# Fitting a helical minibinder to RecR

A binder for this site on the bacterial recombination protein RecR faced a problem of mixed chemistry. Nonpolar side chains lay among acidic ones, on a surface built from both helices and loops. Covering nonpolar groups is generally favorable, whereas taking water away from a charge is costly unless a partner replaces it.

Target sequence: MTDQADCINCNDPSRKMNIICVVETQQDVFYVEKSGYRGIYHVLDGLVSPLDGIGEDDLNINNLLNRLISVDEVILALPFSVEGEATSYLIKDKIKQFNVKISRPAKGLPAGIGIEYVDKFTLQNSFDERVEIDD

Starting binder, 63 residues: SIELKIILSSLKTYIKQYVDLVKEYEEAKKKDKEKAKEILEELKEDRKEYDKEFELFEEKASQ

Modelled complex:
Amino acid sequence: MTDQADCINCNDPSRKMNIICVVETQQDVFYVEKSGYRGIYHVLDGLVSPLDGIGEDDLNINNLLNRLISVDEVILALPFSVEGEATSYLIKDKIKQFNVKISRPAKGLPAGIGIEYVDKFTLQNSFDERVEIDD
Amino acid sequence: SIELKIILSSLKTYIKQYVDLVKEYEEAKKKDKEKAKEILEELKEDRKEYDKEFELFEEKASQ
């Protein structure tokens, strides 16, 4: 409802429109912005969790697929946790059919630790040296 | 530390097992509800082991 985030993906002419960074929450956008990342974002608002009854159809994944037409790269910046890795795998599996590069931040965010706990320079380097995860 | 590397390796193992089970669960719930329930129980157990190991990781990382 609020426009507090200024709709970063909407009308920023300095943004790279061909790279999408997938994050779990809107708050993660603020942390990734500190890395110097200048692409656009896709916020899932959750992670796959069968134990909590959250399946892939409950997430904002179909909207992501619709956005890939003009996109060359998808960065999966989800937590390195059981839920984050399961969600990353399912997204990777669904977007394989598109001609896009799939990557994740380099230096592997520590297991179970969200982006908000990583210092700015470490996060910036992880995005600058991000790793393609094509197997 | 060597201990933290071992803990991280264990966490990665539980994560991989969890991901594999989630894949099986998503397929099973469409066609075999009894198998889906069995997989859900395996997911619960794998998650408990992950939580124990992650708690150990947090303790060691805070030292």

Every structure and effect described here was predicted, and none rests on a binding measurement. Each variant was made from the best design so far, called the reference, and compared with it.

## The edge near target F80 and A111

The first variant combined L8F and F57W. Binder L8, in helix 1, grazed target A111, while F57, in helix 2, rested against target I113. This variant was predicted to engage the target about as strongly as the reference did. The new F8 reached target F80, but W57 found no lasting partner, so a gain may have offset a loss. Neither edit was kept.

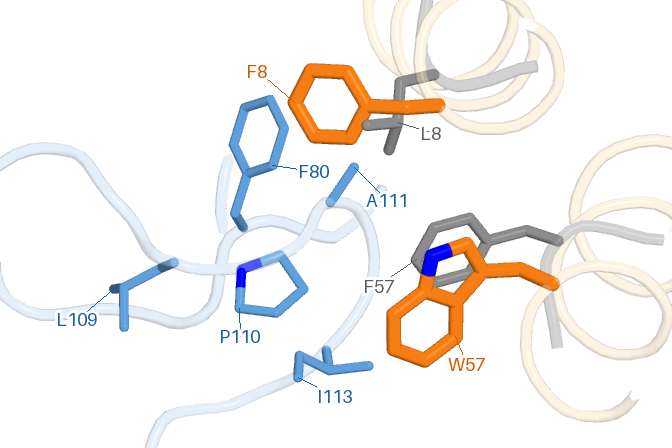
L8F and F57W near target F80, A111 and I113, with old side chains in gray, new ones in orange and target residues in blue. In every panel, a dashed line is a polar contact in that particular model; some don't hold up in repeat predictions, and the text doesn't count them.

L11M and K12L changed neighbors in helix 1, where L11 had brushed target A111 and K12 had lain against target F80. When they were applied, modelled binding persisted essentially unchanged, and the reference stayed. Binder M11 settled against A111, whereas L12 lost touch with F80. Extra hydrophobicity beside an aromatic ring was apparently not enough to secure a contact.

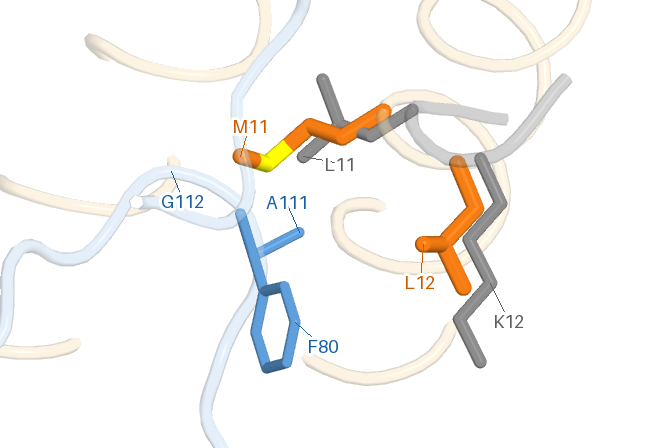
K12L and L11M beside target F80, A111 and G112.

## The center, from target P50 to E83

I15L and L43S involved both helices. Binder I15 had contacted target F80, S81, V82 and E85, and binder L43 had covered target P50. The binder bearing these edits was predicted to engage far less tightly than the reference. It could not be placed reliably, so its contacts were unknown. Small, polar serine would plausibly cover a proline ring poorly, although the altered branching at position 15 may also have mattered.

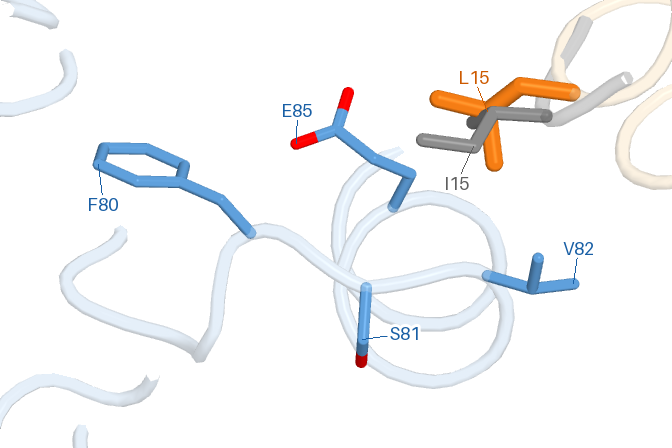
I15L with target F80, S81, V82 and E85.

L40G and R47S shortened side chains in helix 2. L40 had touched target P50, while R47 had lain across target L51 and V82 and formed a salt bridge with E83. The pair likely made a looser binder than the reference, and no dependable arrangement emerged. Serine could not have preserved the charge pair, and glycine both removes a side chain and tends to destabilize helices, so either edit could have been responsible.

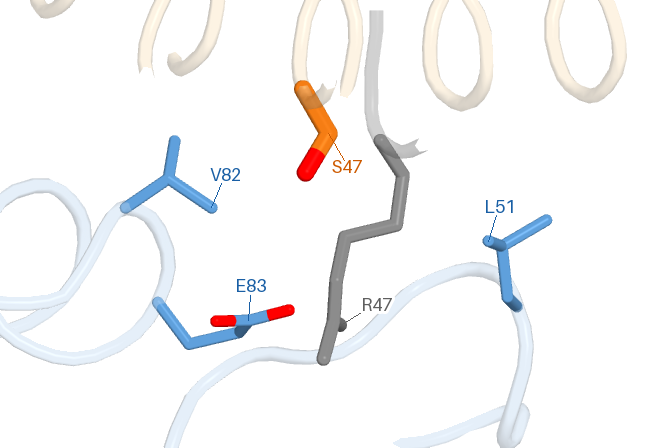
R47S with target L51, V82 and E83.

R47K altered the same arginine, this time alongside F54L, farther along helix 2, where phenylalanine had rested on target G112. With these edits applied, predicted binding was greatly enhanced, and the variant became the reference. Binder K47 retained target L51 and the bridge to E83 but gave up V82. Binder L54 still met G112, and binder Y50 gained target S81. Smaller side chains of similar chemistry may have let the helix seat better, but neither edit could be credited alone.

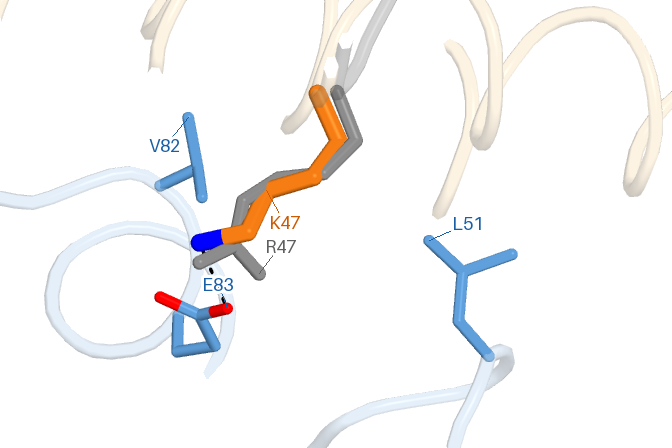
R47K with target L51, V82 and E83.

Y14L replaced a helix 1 tyrosine that skimmed target V82, and L40K replaced the leucine beside target P50. Computed binding held, and the reference was retained. Binder L14 made no persistent contact, and K40 lay against target L51. The binder shifted: K12 and I15 left target F80, while V19 reached target L90 and K23 paired with target D93. These exchanges may have roughly cancelled.

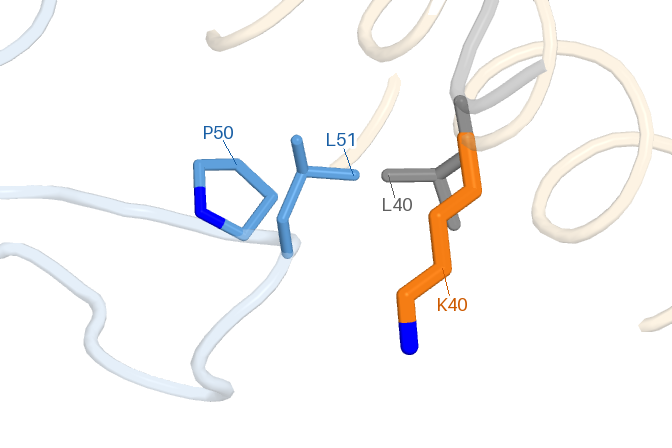
L40K beside target P50 and L51.

## The surface around target S81 and V82

L43F and Y50T both lay in helix 2. In the reference, L43 touched target P50 and L51, and Y50 touched target S81 and V82. The variant engaged the target far less strongly in the prediction. F43 kept both partners, but T50 reached only V82, and binder K12 and L54 lost target F80 and G112, respectively. More bulk at one position and less at the other may have seated the helix unevenly.

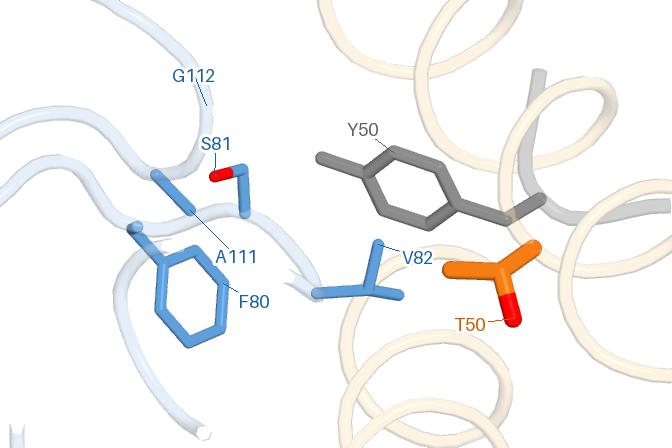
Y50T among target F80, S81, V82, A111 and G112.

Y50W enlarged the tyrosine over target S81 and V82, while L11Q replaced a leucine that now sat against target A111. With both applied, the interaction was expected to weaken. W50 had no stable contact, and Q11 only grazed target A111 and G112. The binder moved, breaking the bridge from its K47 to target E83 and parting its L54 from G112. The larger ring may have fitted poorly, or glutamine may have been too polar for its surroundings.

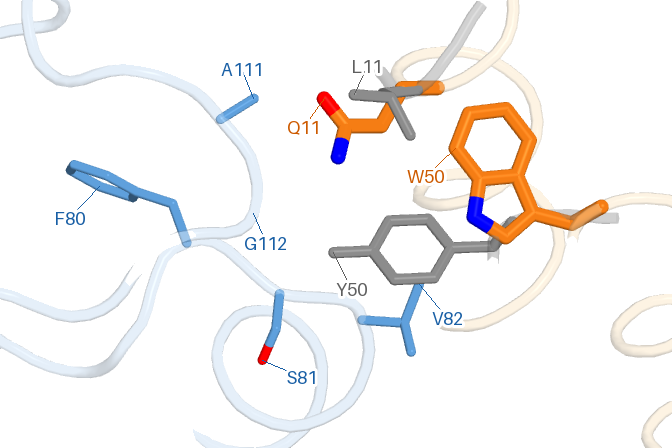
Y50W and L11Q near target S81, V82, A111 and G112.

## The target's P50 loop and its surroundings

E26S removed a helix 1 acid close to target E56, and L43E put an acid in place of the leucine on target P50 and L51. The binder bearing them was modelled as engaging far less tightly than the reference, with no trustworthy placement. Any relief of repulsion at position 26 was probably outweighed by the cost of bringing a carboxylate against nonpolar side chains.

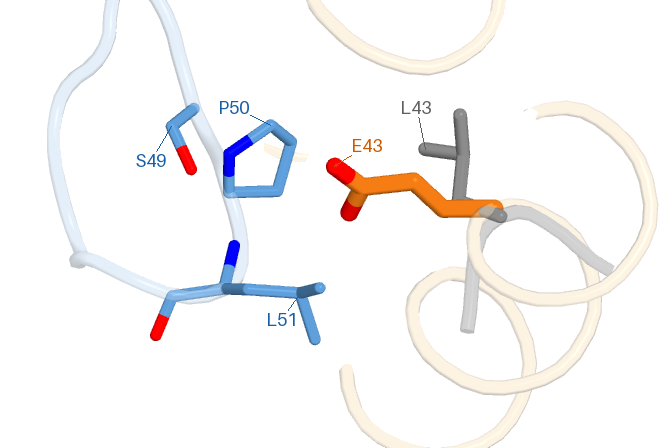
L43E beside target S49, P50 and L51.

Y18M changed a helix 1 tyrosine that spanned target V82 and A86, and L43A trimmed the leucine over target P50 and L51. Together they likely made a far looser binder. The bound geometry was too uncertain to interpret. Both replacements were nonpolar, which suggested that size and shape mattered as well as hydrophobicity at one or both positions.

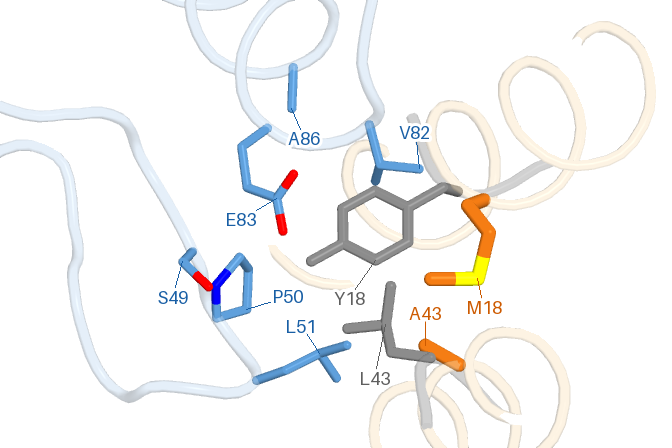
Y18M and L43A with target P50, L51, V82 and A86.

L8D and L40Q made two binder positions polar: the first had lightly touched target A111, and the second had leaned on target P50. With these applied, binding was presumably much reduced. Q40 formed a hydrogen bond to the P50 backbone, but D8 had no steady partner. Binder K12 and I15 lost target F80, and I15 also lost S81. Those same losses had been tolerated with Y14L and L40K, so the contacts did not fully explain the decline.

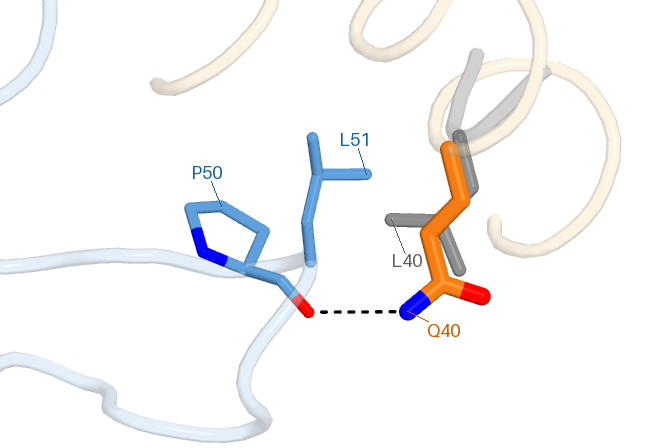
L40Q beside target P50 and L51.

L40R again replaced the leucine at target P50, while L54F restored the original phenylalanine opposite target G112. Predicted binding worsened sharply. Binder R40 touched target L51 and hydrogen-bonded to the backbone of both P50 and L51, and F54 kept G112. The contacts offered no clear cause. A preference for leucine at position 54 would agree with the earlier gain, although arginine could also have done the damage.

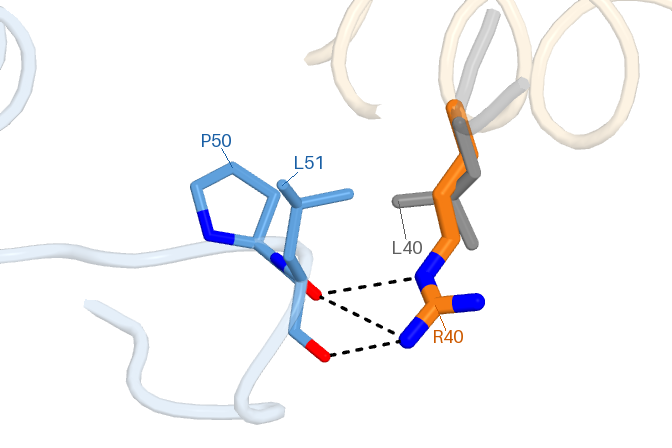
L40R beside target P50 and L51.

V22E and K23Y altered adjacent residues in helix 1. V22 had sat between target P50 and A86, and K23 had lain along target Y89. This variant was computed to engage far less strongly than the reference did. E22 kept only P50, Y23 made no lasting contact, and binder L43 lost target L51. A charge probably suited the valine's nonpolar niche poorly, and the lost lysine contact may have added to the cost.

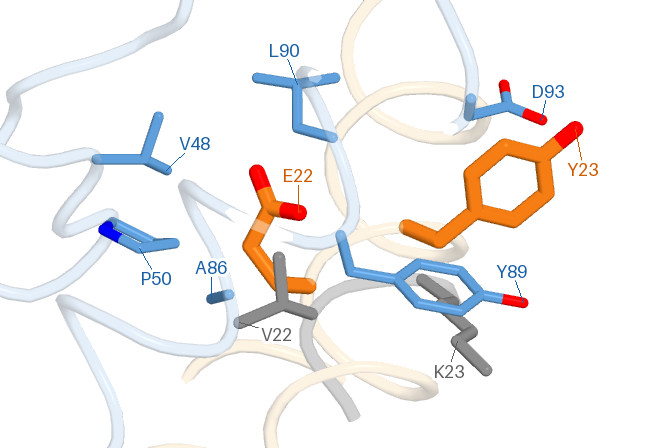
V22E and K23Y with target P50, A86, Y89 and D93.

L43M changed the leucine on target P50 and L51, and K47L changed the lysine that touched L51 and paired with target E83. When both were applied, the modelled association weakened. M43 kept its partners and L47 met target L51 and V82, but the salt bridge was gone. Binder Y50 also lost target S81, and L54 lost target G112. Added nonpolar contact seemingly failed to replace the charge pair, though methionine's share was unresolved.

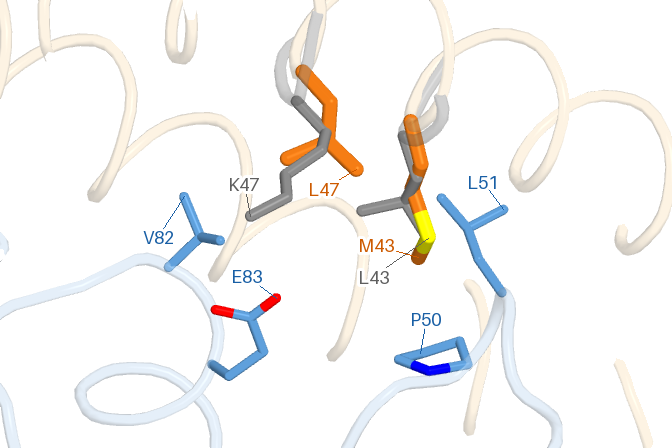
K47L and L43M with target P50, L51, V82 and E83.

L40M and L43Y replaced both helix 2 leucines around target P50, the second of which also touched L51. The resulting binder was expected to engage far less tightly than the reference, and its position on the target could not be settled. Tyrosine may have been too bulky or polar for position 43, although a contribution from M40 could not be excluded.

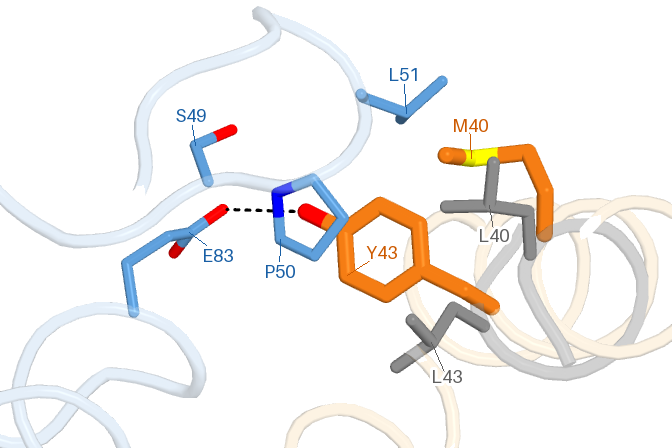
L43Y and L40M near target S49, P50, L51 and E83.

## The acidic borders at target E56, E83 and E85

L11P and E26Y lay far apart on helix 1, where L11 had contacted target A111 and E26 had approached the like charge of target E56. They likely made the binder far looser than the reference. In a shifted arrangement, P11 met target F121 and Q124 and Y26 met target G55, while binder I15 left target S81 and V82. Proline lacks the amide hydrogen used in helical bonding and may have distorted the helix, though its effect was not isolated.

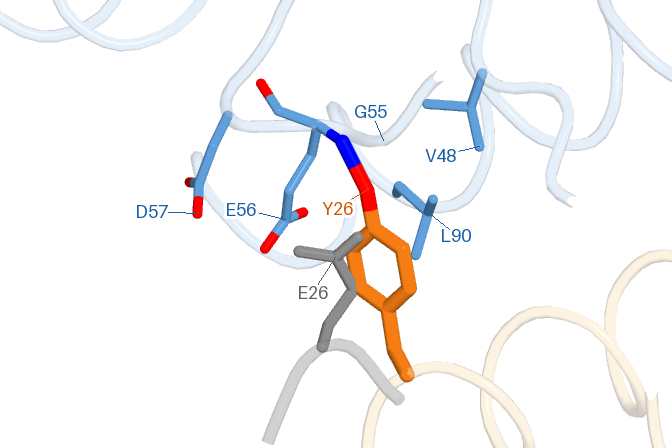
E26Y near target G55, E56 and D57.

D46Y and Y50E exchanged acidic and aromatic character along helix 2. D46 had only skimmed target V82, whereas Y50 had covered S81 and V82. With the pair applied, binding was presumably reduced. Y46 found no regular partner, and binder Y18 lost target A86. E50 still touched V82 and hydrogen-bonded to its backbone, but lay near target E83, where repulsion may have outweighed the new bond.

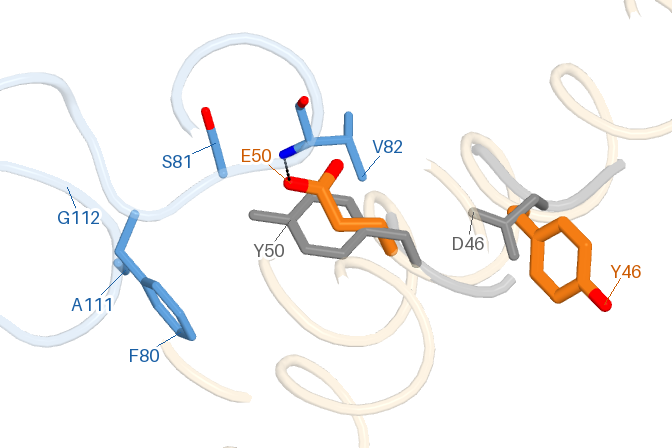
Y50E and D46Y near target F80, S81 and V82.

I15V and E26D each removed one carbon from a helix 1 side chain. I15 had touched target F80, S81, V82 and E85, and E26 had been near target E56. Predicted binding improved, and this variant became the reference. V15 kept only E85, and D26 made no steady contact. Binder V19, V22 and L40 gained target L90, V48 and L51, respectively, while binder K12, V19 and V22 lost target F80, E85 and A86. Reduced repulsion, a better fit with valine, or both could have accounted for the gain.

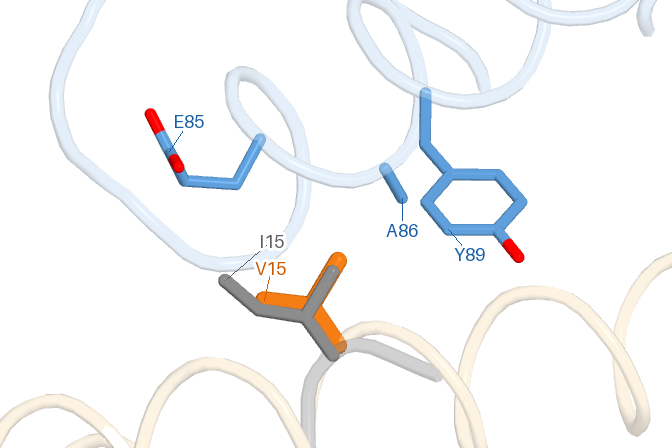
I15V with target E85, A86 and Y89, the old binder superimposed on the new pose.

V15Y and L43F introduced rings where binder V15 had touched target E85 and binder L43 had touched target P50 and L51. The variant was predicted to engage far less strongly than the reference did. Y15 reached target F80, V82 and E85, forming a hydrogen bond with E85, and F43 kept its partners, while binder E58 lost target A111. The contacts alone explained little. L43F had also appeared in an earlier large decline, which made crowding at position 43 a reasonable suspicion.

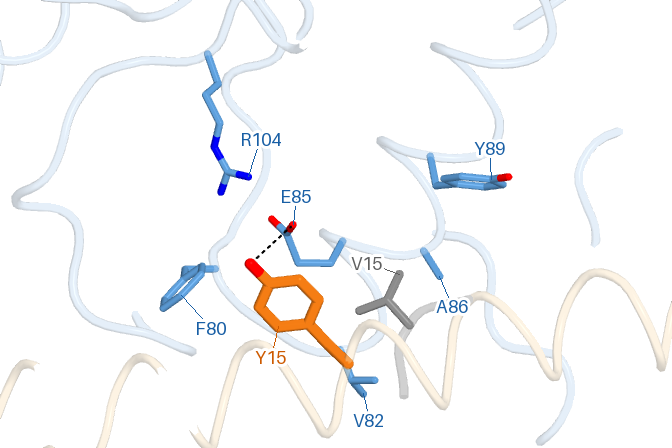
V15Y among target F80, V82, E85, A86 and Y89.

## The interface as a whole

The best design carried I15V, E26D, R47K and F54L. It was predicted to bind far better than the starting design, and its interface was modelled with confidence.

Final sequence: SIELKIILSSLKTYVKQYVDLVKEYDEAKKKDKEKAKEILEELKEDKKEYDKELELFEEKASQ

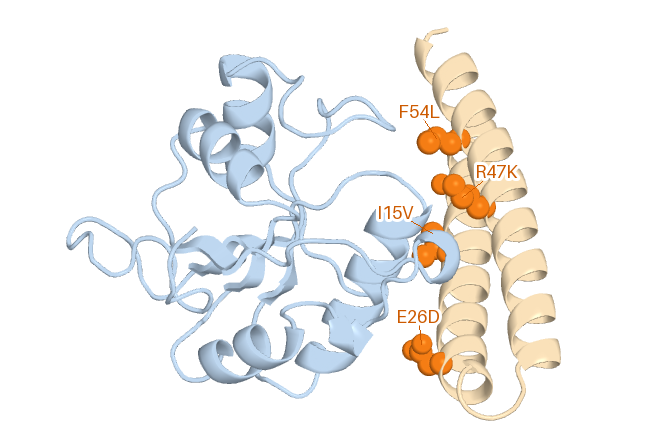
The whole final complex, with the target in pale blue, the binder in pale orange and the side chains changed by I15V, E26D, R47K and F54L as orange spheres.

The predictions favored a closely fitted nonpolar face. Binder V22, Y25, L40 and L43 surrounded target P50, with both leucines and K44 also covering L51. Binder Y18 and V19 lay along the target helix bearing V82, A86, Y89 and L90, and binder Y50 covered S81 and V82. Positive side chains met the neighboring acids, with binder K47 paired to target E83 and binder K23 to target D93.

Because edits came in pairs, preferences at single positions remained inferences. The most consistent were for leucine at binder position 43 and tyrosine at 50, where every replacement accompanied weaker predicted binding. The predictions also favored lysine at 47, compact aliphatic side chains at 15, 22 and 54, and the shorter acid at 26. They argued against acids at 22, 43 or 50, rings or very small residues at 43, and glycine or proline within the helices. New hydrogen bonds did not by themselves signal progress: the modelled gains came from modest reductions in size that preserved each side chain's charge or nonpolar character.